# A minibinder along the strand edge of an AsnC family protein

The surface this binder covered had two parts: an exposed β-strand and, beside it, a helix with hydrophobic side chains on offer. Both belonged to an AsnC family protein from Rhodobacterales, possibly a single domain of it. The 79-residue minibinder paired its second strand with the target's strand and laid its third helix against the target's helix.

Target sequence: MRATFVQLRCKPGQTYKVAEQIMLKELHSELYSTSGDWDLLIKLYIPEDQDIGKFINEMLVDVAGVERSLTTLTFKAF

Starting binder: DLQELARQGIPVIPITITKEMSDAEIRSILREYAKITVSILVNEGIPVLVSIDINPKDPELFAYLSLIEELVKEELAKQ

Backbone model:
Amino acid sequence: MRATFVQLRCKPGQTYKVAEQIMLKELHSELYSTSGDWDLLIKLYIPEDQDIGKFINEMLVDVAGVERSLTTLTFKAF
Amino acid sequence: DLQELARQGIPVIPITITKEMSDAEIRSILREYAKITVSILVNEGIPVLVSIDINPKDPELFAYLSLIEELVKEELAKQ
């Protein structure tokens, strides 16, 4: 399992609708509404043998109302 | 949480990938950042965050997330 963070910027007024769509996919570990430049923060635990790009694409495919995404990968020396 | 980690001095490497960039151009950028990431990991011994901005309307670009992860692992194995 590797931890990955995704932040979404949603169309004005659509953050709750986007969050509902993400929750229905049931791929996230944690989902938070945030203030600032990004509207949602999603925490993912992705199996080491699973393609990270495909996982995130599957989570976001057909989700209406998302304008931008920022994926943050975490790397540790050990 | 992520902005807090950046304020605490944990390095965050920002990368933007767009559909206007060629595959070769993107791969070159990712290889360079993979080397920087590994240099910090090995020489400073601290965690590194890599943030990749991808327009979700261009879903084919998400494959590059897998590429950067692979490049970091390859570079780290050389150490």

Every structure and outcome here reflects a computed picture of the interface, not a laboratory measurement. Each design made several substitutions in the best binder so far, called the reference.

At the start, backbone hydrogen bonds joined binder Val48, Val50, Ile52 and Ile54 to target Phe75, Leu73, Thr71 and Ser69, respectively. Binder Thr37, Leu41, Val50 and Val72 gathered around target Phe75, while binder Phe62 and Leu65 covered the target's helix.

## The paired strands

The call for Pro47→Ile/Val48→Met/Asp53→Trp/Val72→Tyr was that predicted binding went sharply down. Binder Trp53 spread over target Trp38, Arg68 and Leu70, but gave up aspartate's salt bridge to that arginine. Target Phe75 lost its backbone bond to binder position 48 and its contacts with binder Thr37 and Leu41. The added packing apparently could not repay those losses.

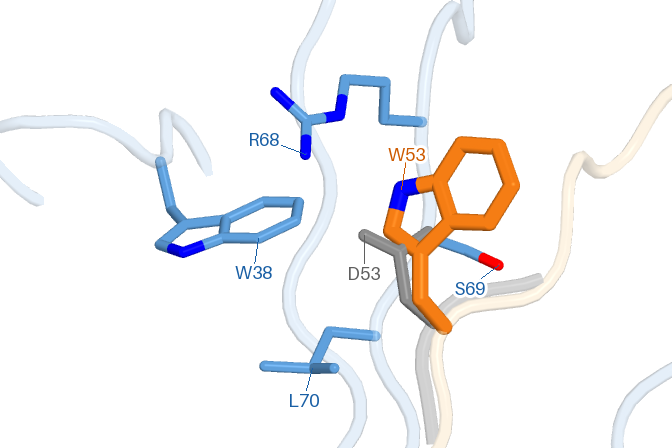
Asp53→Trp beside target Trp38, Arg68 and Leu70, with the old side chain gray, the new one orange and the target's residues blue. Throughout, dashed lines are the polar contacts of just the one model drawn; the text follows the consensus of the predictions, so the two can differ.

The predicted effect of Val50→Leu/Ile54→Met/Val72→Ile on binding, judged against the reference, was a large reduction. Binder positions 50 and 54 kept their backbone bonds, and positions 50 and 72 still met target Phe75. The contacts did not explain why such conservative changes cost so much.

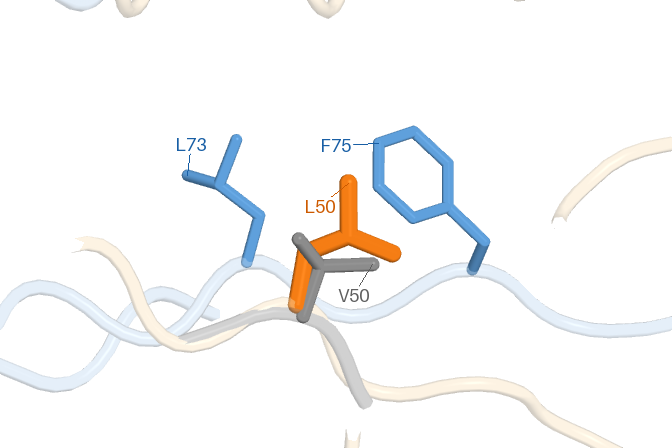
Val50→Leu next to target Leu73 and Phe75.

## The face of the target's helix

The Leu41→Tyr/Phe62→Ile/Leu65→Pro variant was predicted to bind far less strongly. Binder Ile62 no longer reached target Ile56 and Leu60, binder Pro65 let go of target Ile56 and Thr71, and binder Tyr41 only grazed target Lys76. Proline lacks the backbone NH that helical hydrogen bonding needs, so it may also have strained the binder's helix.

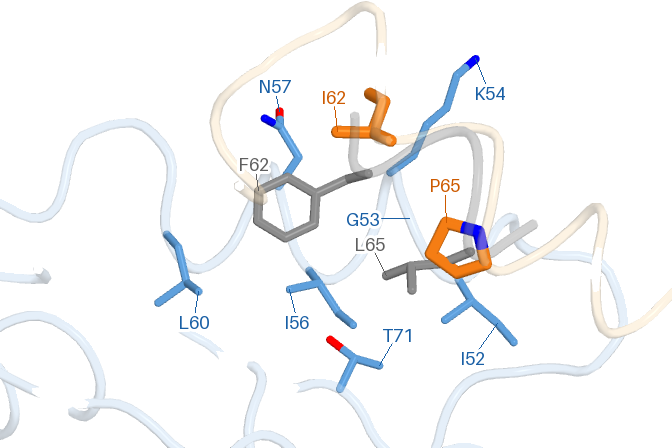
Phe62→Ile and Leu65→Pro facing target Gly53, Ile56, Leu60 and Thr71.

For Phe62→Gln/Leu65→Arg/Glu69→Ala, the computed verdict was a steep fall in binding. Binder Arg65 made hydrogen bonds to target Ser69 and Thr71, but Gln62 hardly met the helix that phenylalanine had covered. Binder Ala69 also lost the salt bridge to target Arg2. New polar contacts seemed a poor exchange for an aromatic ring and a charge pair.

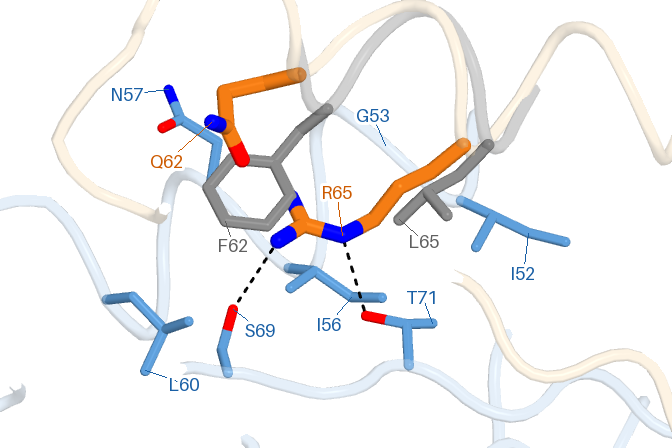
Leu65→Arg and Phe62→Gln near target Ile56, Asn57, Ser69 and Thr71.

Against the reference, Leu49→Thr/Pro59→Leu/Phe62→Tyr/Leu65→Gln brought a large reduction in modelled binding. Binder Tyr62 kept most of the ring's contacts and hydrogen-bonded to target Ser69. Binder Gln65 bonded to target Thr71 but left Gly53 and Ile56, while binder Thr49 lost target Thr74. Burying polar groups means stripping off their water, a cost the new bonds may not have covered.

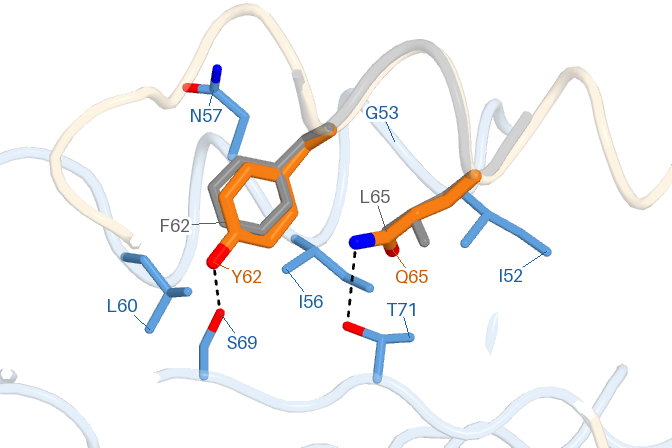
Phe62→Tyr and Leu65→Gln with target Ile56, Leu60, Ser69 and Thr71.

## Along the strand, from target Arg68 to Phe75

The Ile52→Met/Asp53→Glu/Ile54→Asp/Pro59→Gln design was expected to bind much more weakly. The strand pairing survived, as did the salt bridge to target Arg68, but binder Met52 lost isoleucine's contact with target Leu73. Binder Asp54 hydrogen-bonded to target Ser69, although its charge may have been unwelcome so near the hydrophobic patch.

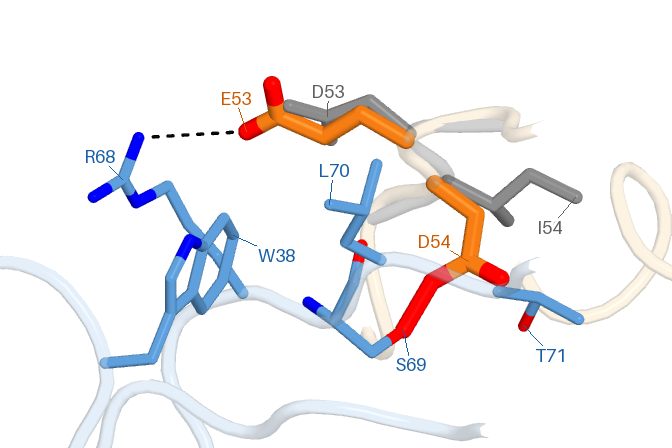
Ile54→Asp and Asp53→Glu alongside target Arg68, Ser69 and Leu70.

The prediction for Val48→Leu/Ile54→Val/Phe62→Val/Leu65→Met put binding far down. Binder Met65 added a contact with target Ile52, but the short binder Val62 touched only target Gly53, abandoning Ile56, Asn57 and Leu60. Binder Val54 also lost its strand-pairing bond to target Ser69. Smaller side chains probably left this end underfilled.

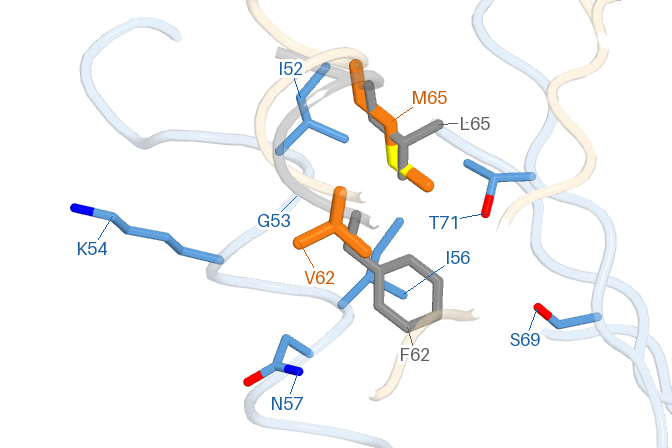
Leu65→Met and Phe62→Val against target Ile52, Gly53, Ile56 and Asn57.

The computed effect of Leu41→Tyr/Pro47→Ala/Val50→Asp/Pro59→Asn was a large loss of binding. Binder Asp50 kept its backbone bond but set a carboxylate against target Phe75, likely a poor match for a nonpolar ring. That target residue also lost its contacts with binder positions 37 and 41 and its backbone bond to binder Val48.

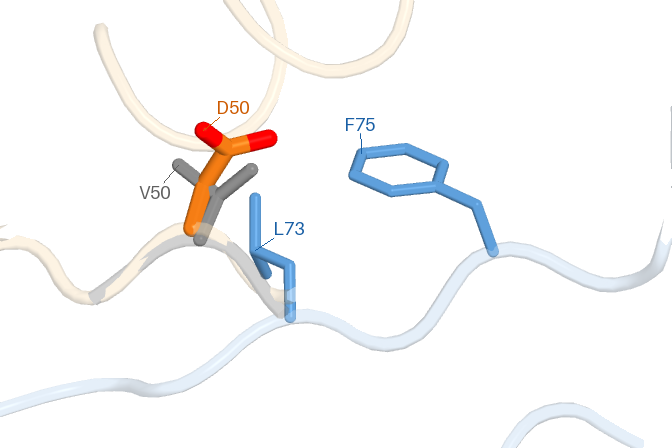
Val50→Asp beside target Leu73 and Phe75.

The Leu2→Asn/Val50→Asn/Ser51→Ile/Val72→Trp variant was modelled as binding far less tightly. Binder Asn2 lost target Phe5, and binder Ile51 traded a hydrogen bond to target Thr72 for packing. Although binder Trp72 still met target Phe75, binder Asn50 and Leu41 did not, again suggesting that the ring needed a nonpolar enclosure.

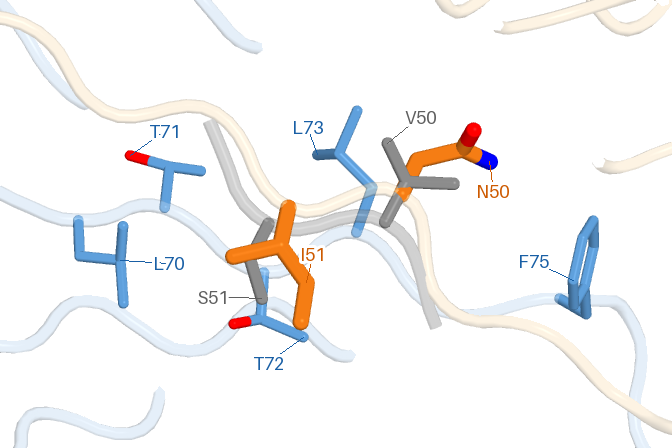
Val50→Asn and Ser51→Ile along target Leu70, Thr72, Leu73 and Phe75.

## The binder's helices and their neighbours

The call for Asp1→Ser/Asp53→Glu/Leu65→Ile/Ile68→His was that predicted binding went up, and all four substitutions entered the new reference. Where leucine had touched target Gly53, Ile56 and Thr71, binder Ile65 met target Ile52, Thr71 and Leu73, leaning toward the strand. Binder Glu53 preserved the salt bridge to target Arg68. Binder Ser1 made no lasting contact, and His68 only brushed target Leu73. The repacking may have helped, but no single substitution could be credited.

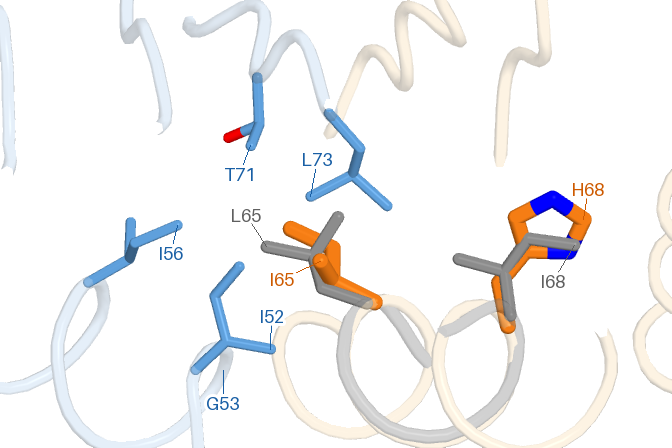
Leu65→Ile and Ile68→His near target Ile52, Ile56, Thr71 and Leu73.

Judged against this new reference, Gln3→Met/Ala6→Ile/Ser66→Thr greatly reduced predicted binding. No reliable placement of the binder emerged, so there were no new contacts to explain the result. Previously, binder Ser66 had hydrogen-bonded to target Asp51 and the Gly53 backbone, while binder positions 3 and 6 had no regular target partner.

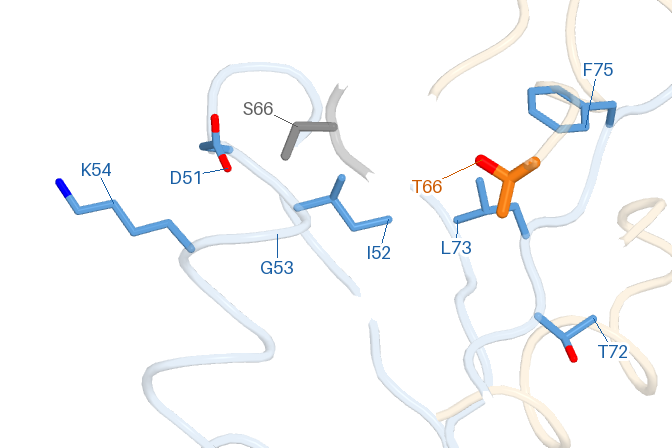
Ser66→Thr laid onto the reference pose, near target Asp51 and Gly53.

The Leu2→Ile/Leu41→Phe/Leu49→Ile design was expected to bind much less strongly. Binder Ile2 left target Phe5 and Thr72, binder Phe41 retained only target Lys76, and binder Ile49 scarcely reached the target strand. The backbone bond from binder Val48 to target Phe75 disappeared too. All three replacements were hydrophobic, which pointed to shape as the problem.

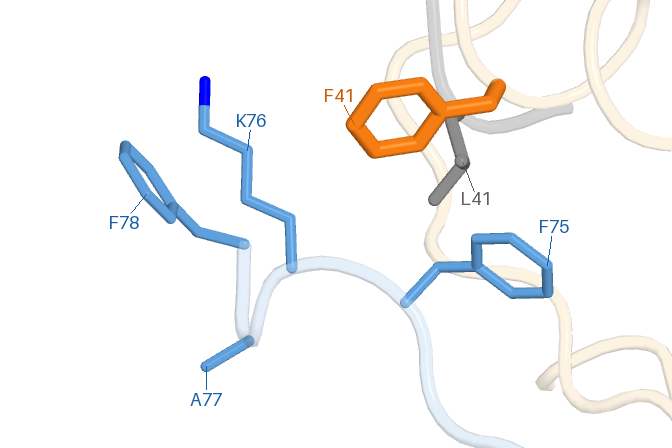
Leu41→Phe beside target Phe75, Lys76, Ala77 and Phe78.

For Leu41→Met/Ala63→Ser/Ile65→Leu/Ser66→Thr, predicted binding was about flat, and the reference stayed. Flexible binder Met41 held target Phe75 and Lys76, binder Leu65 resumed its original contacts, and Thr66 kept serine's hydrogen bonds. Binder Ser63 stayed clear of the target. Threonine at 66 was therefore tolerable in this company, and isoleucine at 65 was not essential.

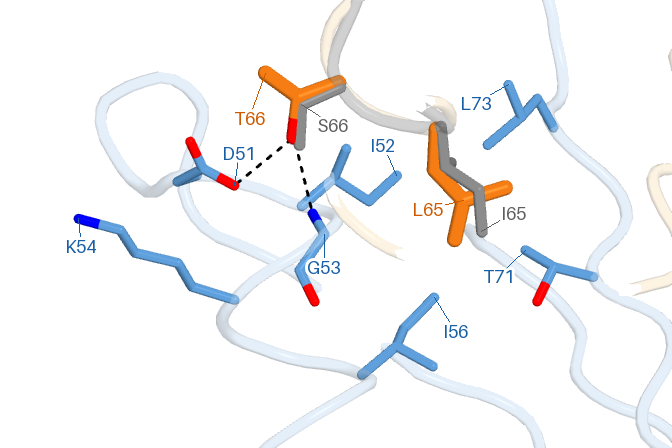
Ile65→Leu and Ser66→Thr with target Asp51, Gly53, Ile56 and Thr71.

The modelled effect of Leu2→Gly/Ser51→Gly/Asn55→Leu/Lys73→Tyr on binding was a reduction. The glycines gave up packing against target Phe5 and the hydrogen bond to target Thr72. Binder Tyr73 exchanged a salt bridge with target Glu48 for contact with target Phe75, and binder Leu55 reached target Arg68. These gains apparently fell short of what was removed.

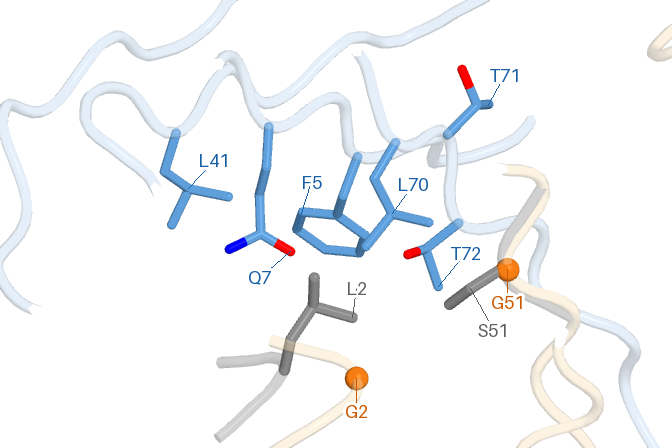
Ser51→Gly and Leu2→Gly near target Phe5, Leu70 and Thr72.

The Leu49→Ile/Ile65→Tyr/Val72→Pro variant was predicted to bind far more weakly, and its position on the target was uncertain. Tyrosine may have been too bulky for binder Ile65's place among target Ile52, Thr71 and Leu73. Proline may also have disrupted the binder helix where Val72 had met target Phe75.

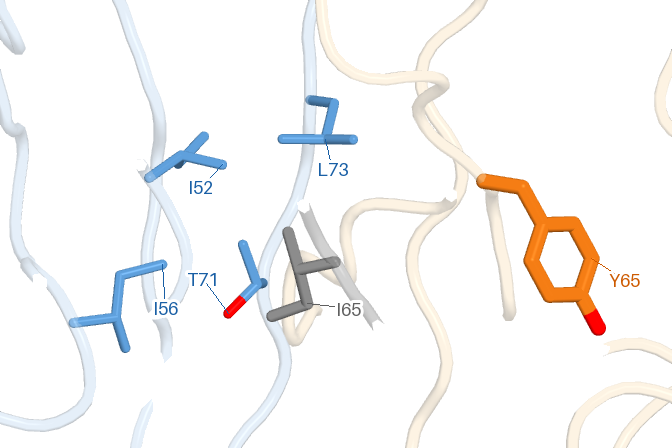
Ile65→Tyr superimposed on the reference pose, among target Ile52, Ile56, Thr71 and Leu73.

## Around target Glu67, Arg68 and Ser69

The computed verdict on Gln3→Met/Ala6→Ile/Asn55→Asp was that binding rose, making this design the reference. The contacts offered no explanation: binder Met3 and Ile6 had no consistent target partner, Asp55 skimmed target Glu67 as asparagine had, and binder Leu41 lost target Ala77. The first two substitutions had fared badly alongside Ser66→Thr, a warning against judging any one change by its group.

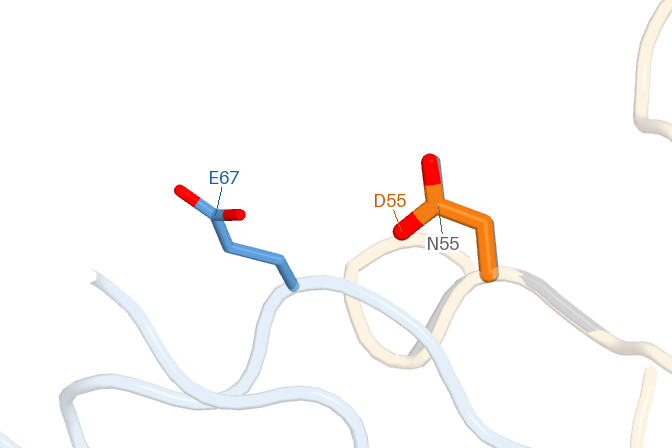
Asn55→Asp next to target Glu67.

Relative to that reference, Ser1→Arg/Leu41→Ala/Glu53→Arg/Lys57→Glu caused a large reduction in predicted binding, with no dependable arrangement of the complex. The old contacts suggested two causes. Binder Arg53 put a positive charge where glutamate had paired with target Arg68, and binder Ala41 lacked most of the side chain that had covered target Phe75 and Lys76.

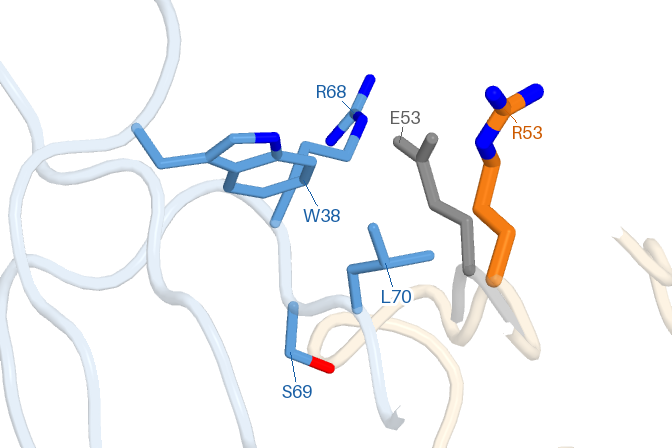
Glu53→Arg with target Trp38, Arg68 and Leu70.

The Gly45→Gln/Glu53→Arg/Phe62→Ala/Glu69→Leu design was expected to bind less strongly. Binder Arg53 rested on target Trp38 but sat near the like charge of Arg68. Binder Leu69 reached target Phe75 at the expense of the salt bridge to target Arg2. Binder Ala62 touched only target Gly53, and binder Ile54 lost its bonds to target Ser69. Any of these losses could have contributed.

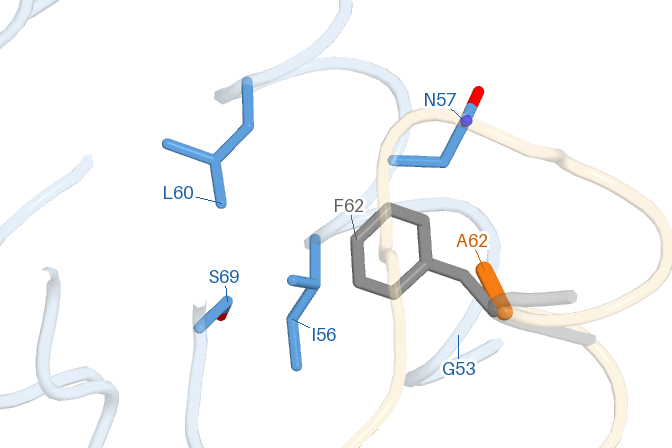
Phe62→Ala facing target Gly53, Ile56, Asn57 and Leu60.

The call for Val48→Tyr/Ile54→Trp/Phe62→Ala was a sharp drop in predicted binding. Binder Trp54 reached target Ile56 and Thr71, perhaps filling some of the space phenylalanine had vacated. At the strand's other end, however, binder Tyr48 and Val50 lost their backbone bonds to target Phe75 and Leu73, suggesting that the pairing had partly unzipped.

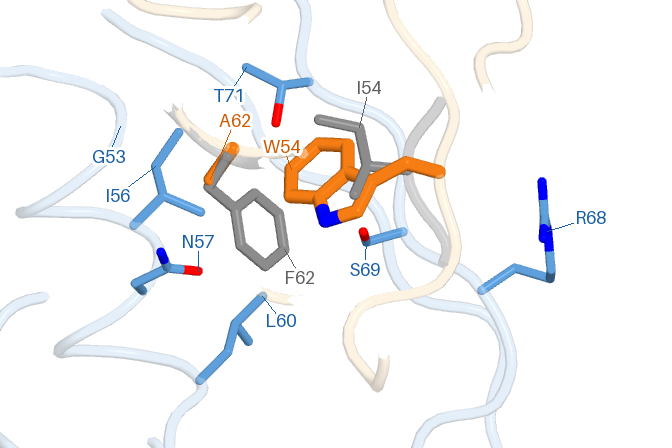
Phe62→Ala and Ile54→Trp near target Gly53, Ile56, Ser69 and Thr71.

## The whole interface

The best design carried Asp1→Ser/Gln3→Met/Ala6→Ile/Asp53→Glu/Asn55→Asp/Leu65→Ile/Ile68→His. It was predicted to bind far better than the starting binder, with a confidently modelled interface.

Final binder: SLMELIRQGIPVIPITITKEMSDAEIRSILREYAKITVSILVNEGIPVLVSIEIDPKDPELFAYISLHEELVKEELAKQ

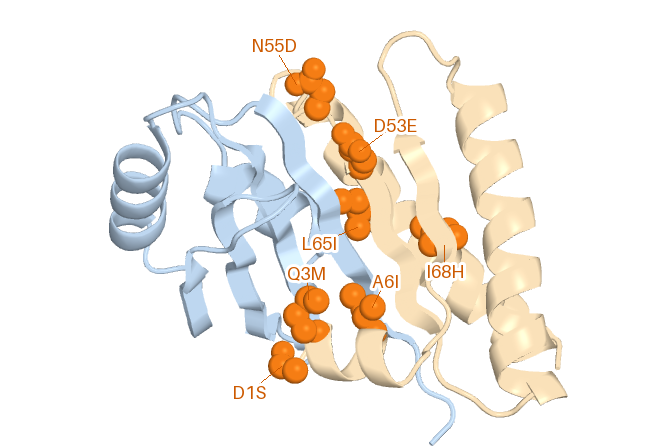
The final complex, with the target pale blue, the binder pale orange and the side chains that differ from the start as orange spheres.

The predictions favored keeping the strand pairing intact through binder Val48, Val50, Ile52 and Ile54, all β-branched residues well suited to a strand. Around target Phe75, they favored moderately sized nonpolar side chains: valine at binder positions 50 and 72, and leucine, or possibly methionine, at 41. Binder Leu2, Leu49 and Ser51 covered the sheet's other face.

Against the target's helix, the preferred binder had phenylalanine at 62, isoleucine or leucine at 65, and a small hydroxyl side chain at 66 for target Asp51. Acidic residues at binder positions 53 and 69 complemented target Arg68 and Arg2.

The predictions disfavored designs that replaced binder Phe62, put polar residues at 50 or 65, placed aromatic rings at 41, reversed the charge at 53, or introduced proline into the third helix. Because substitutions always came in groups, these preferences describe patterns across designs and not isolated effects.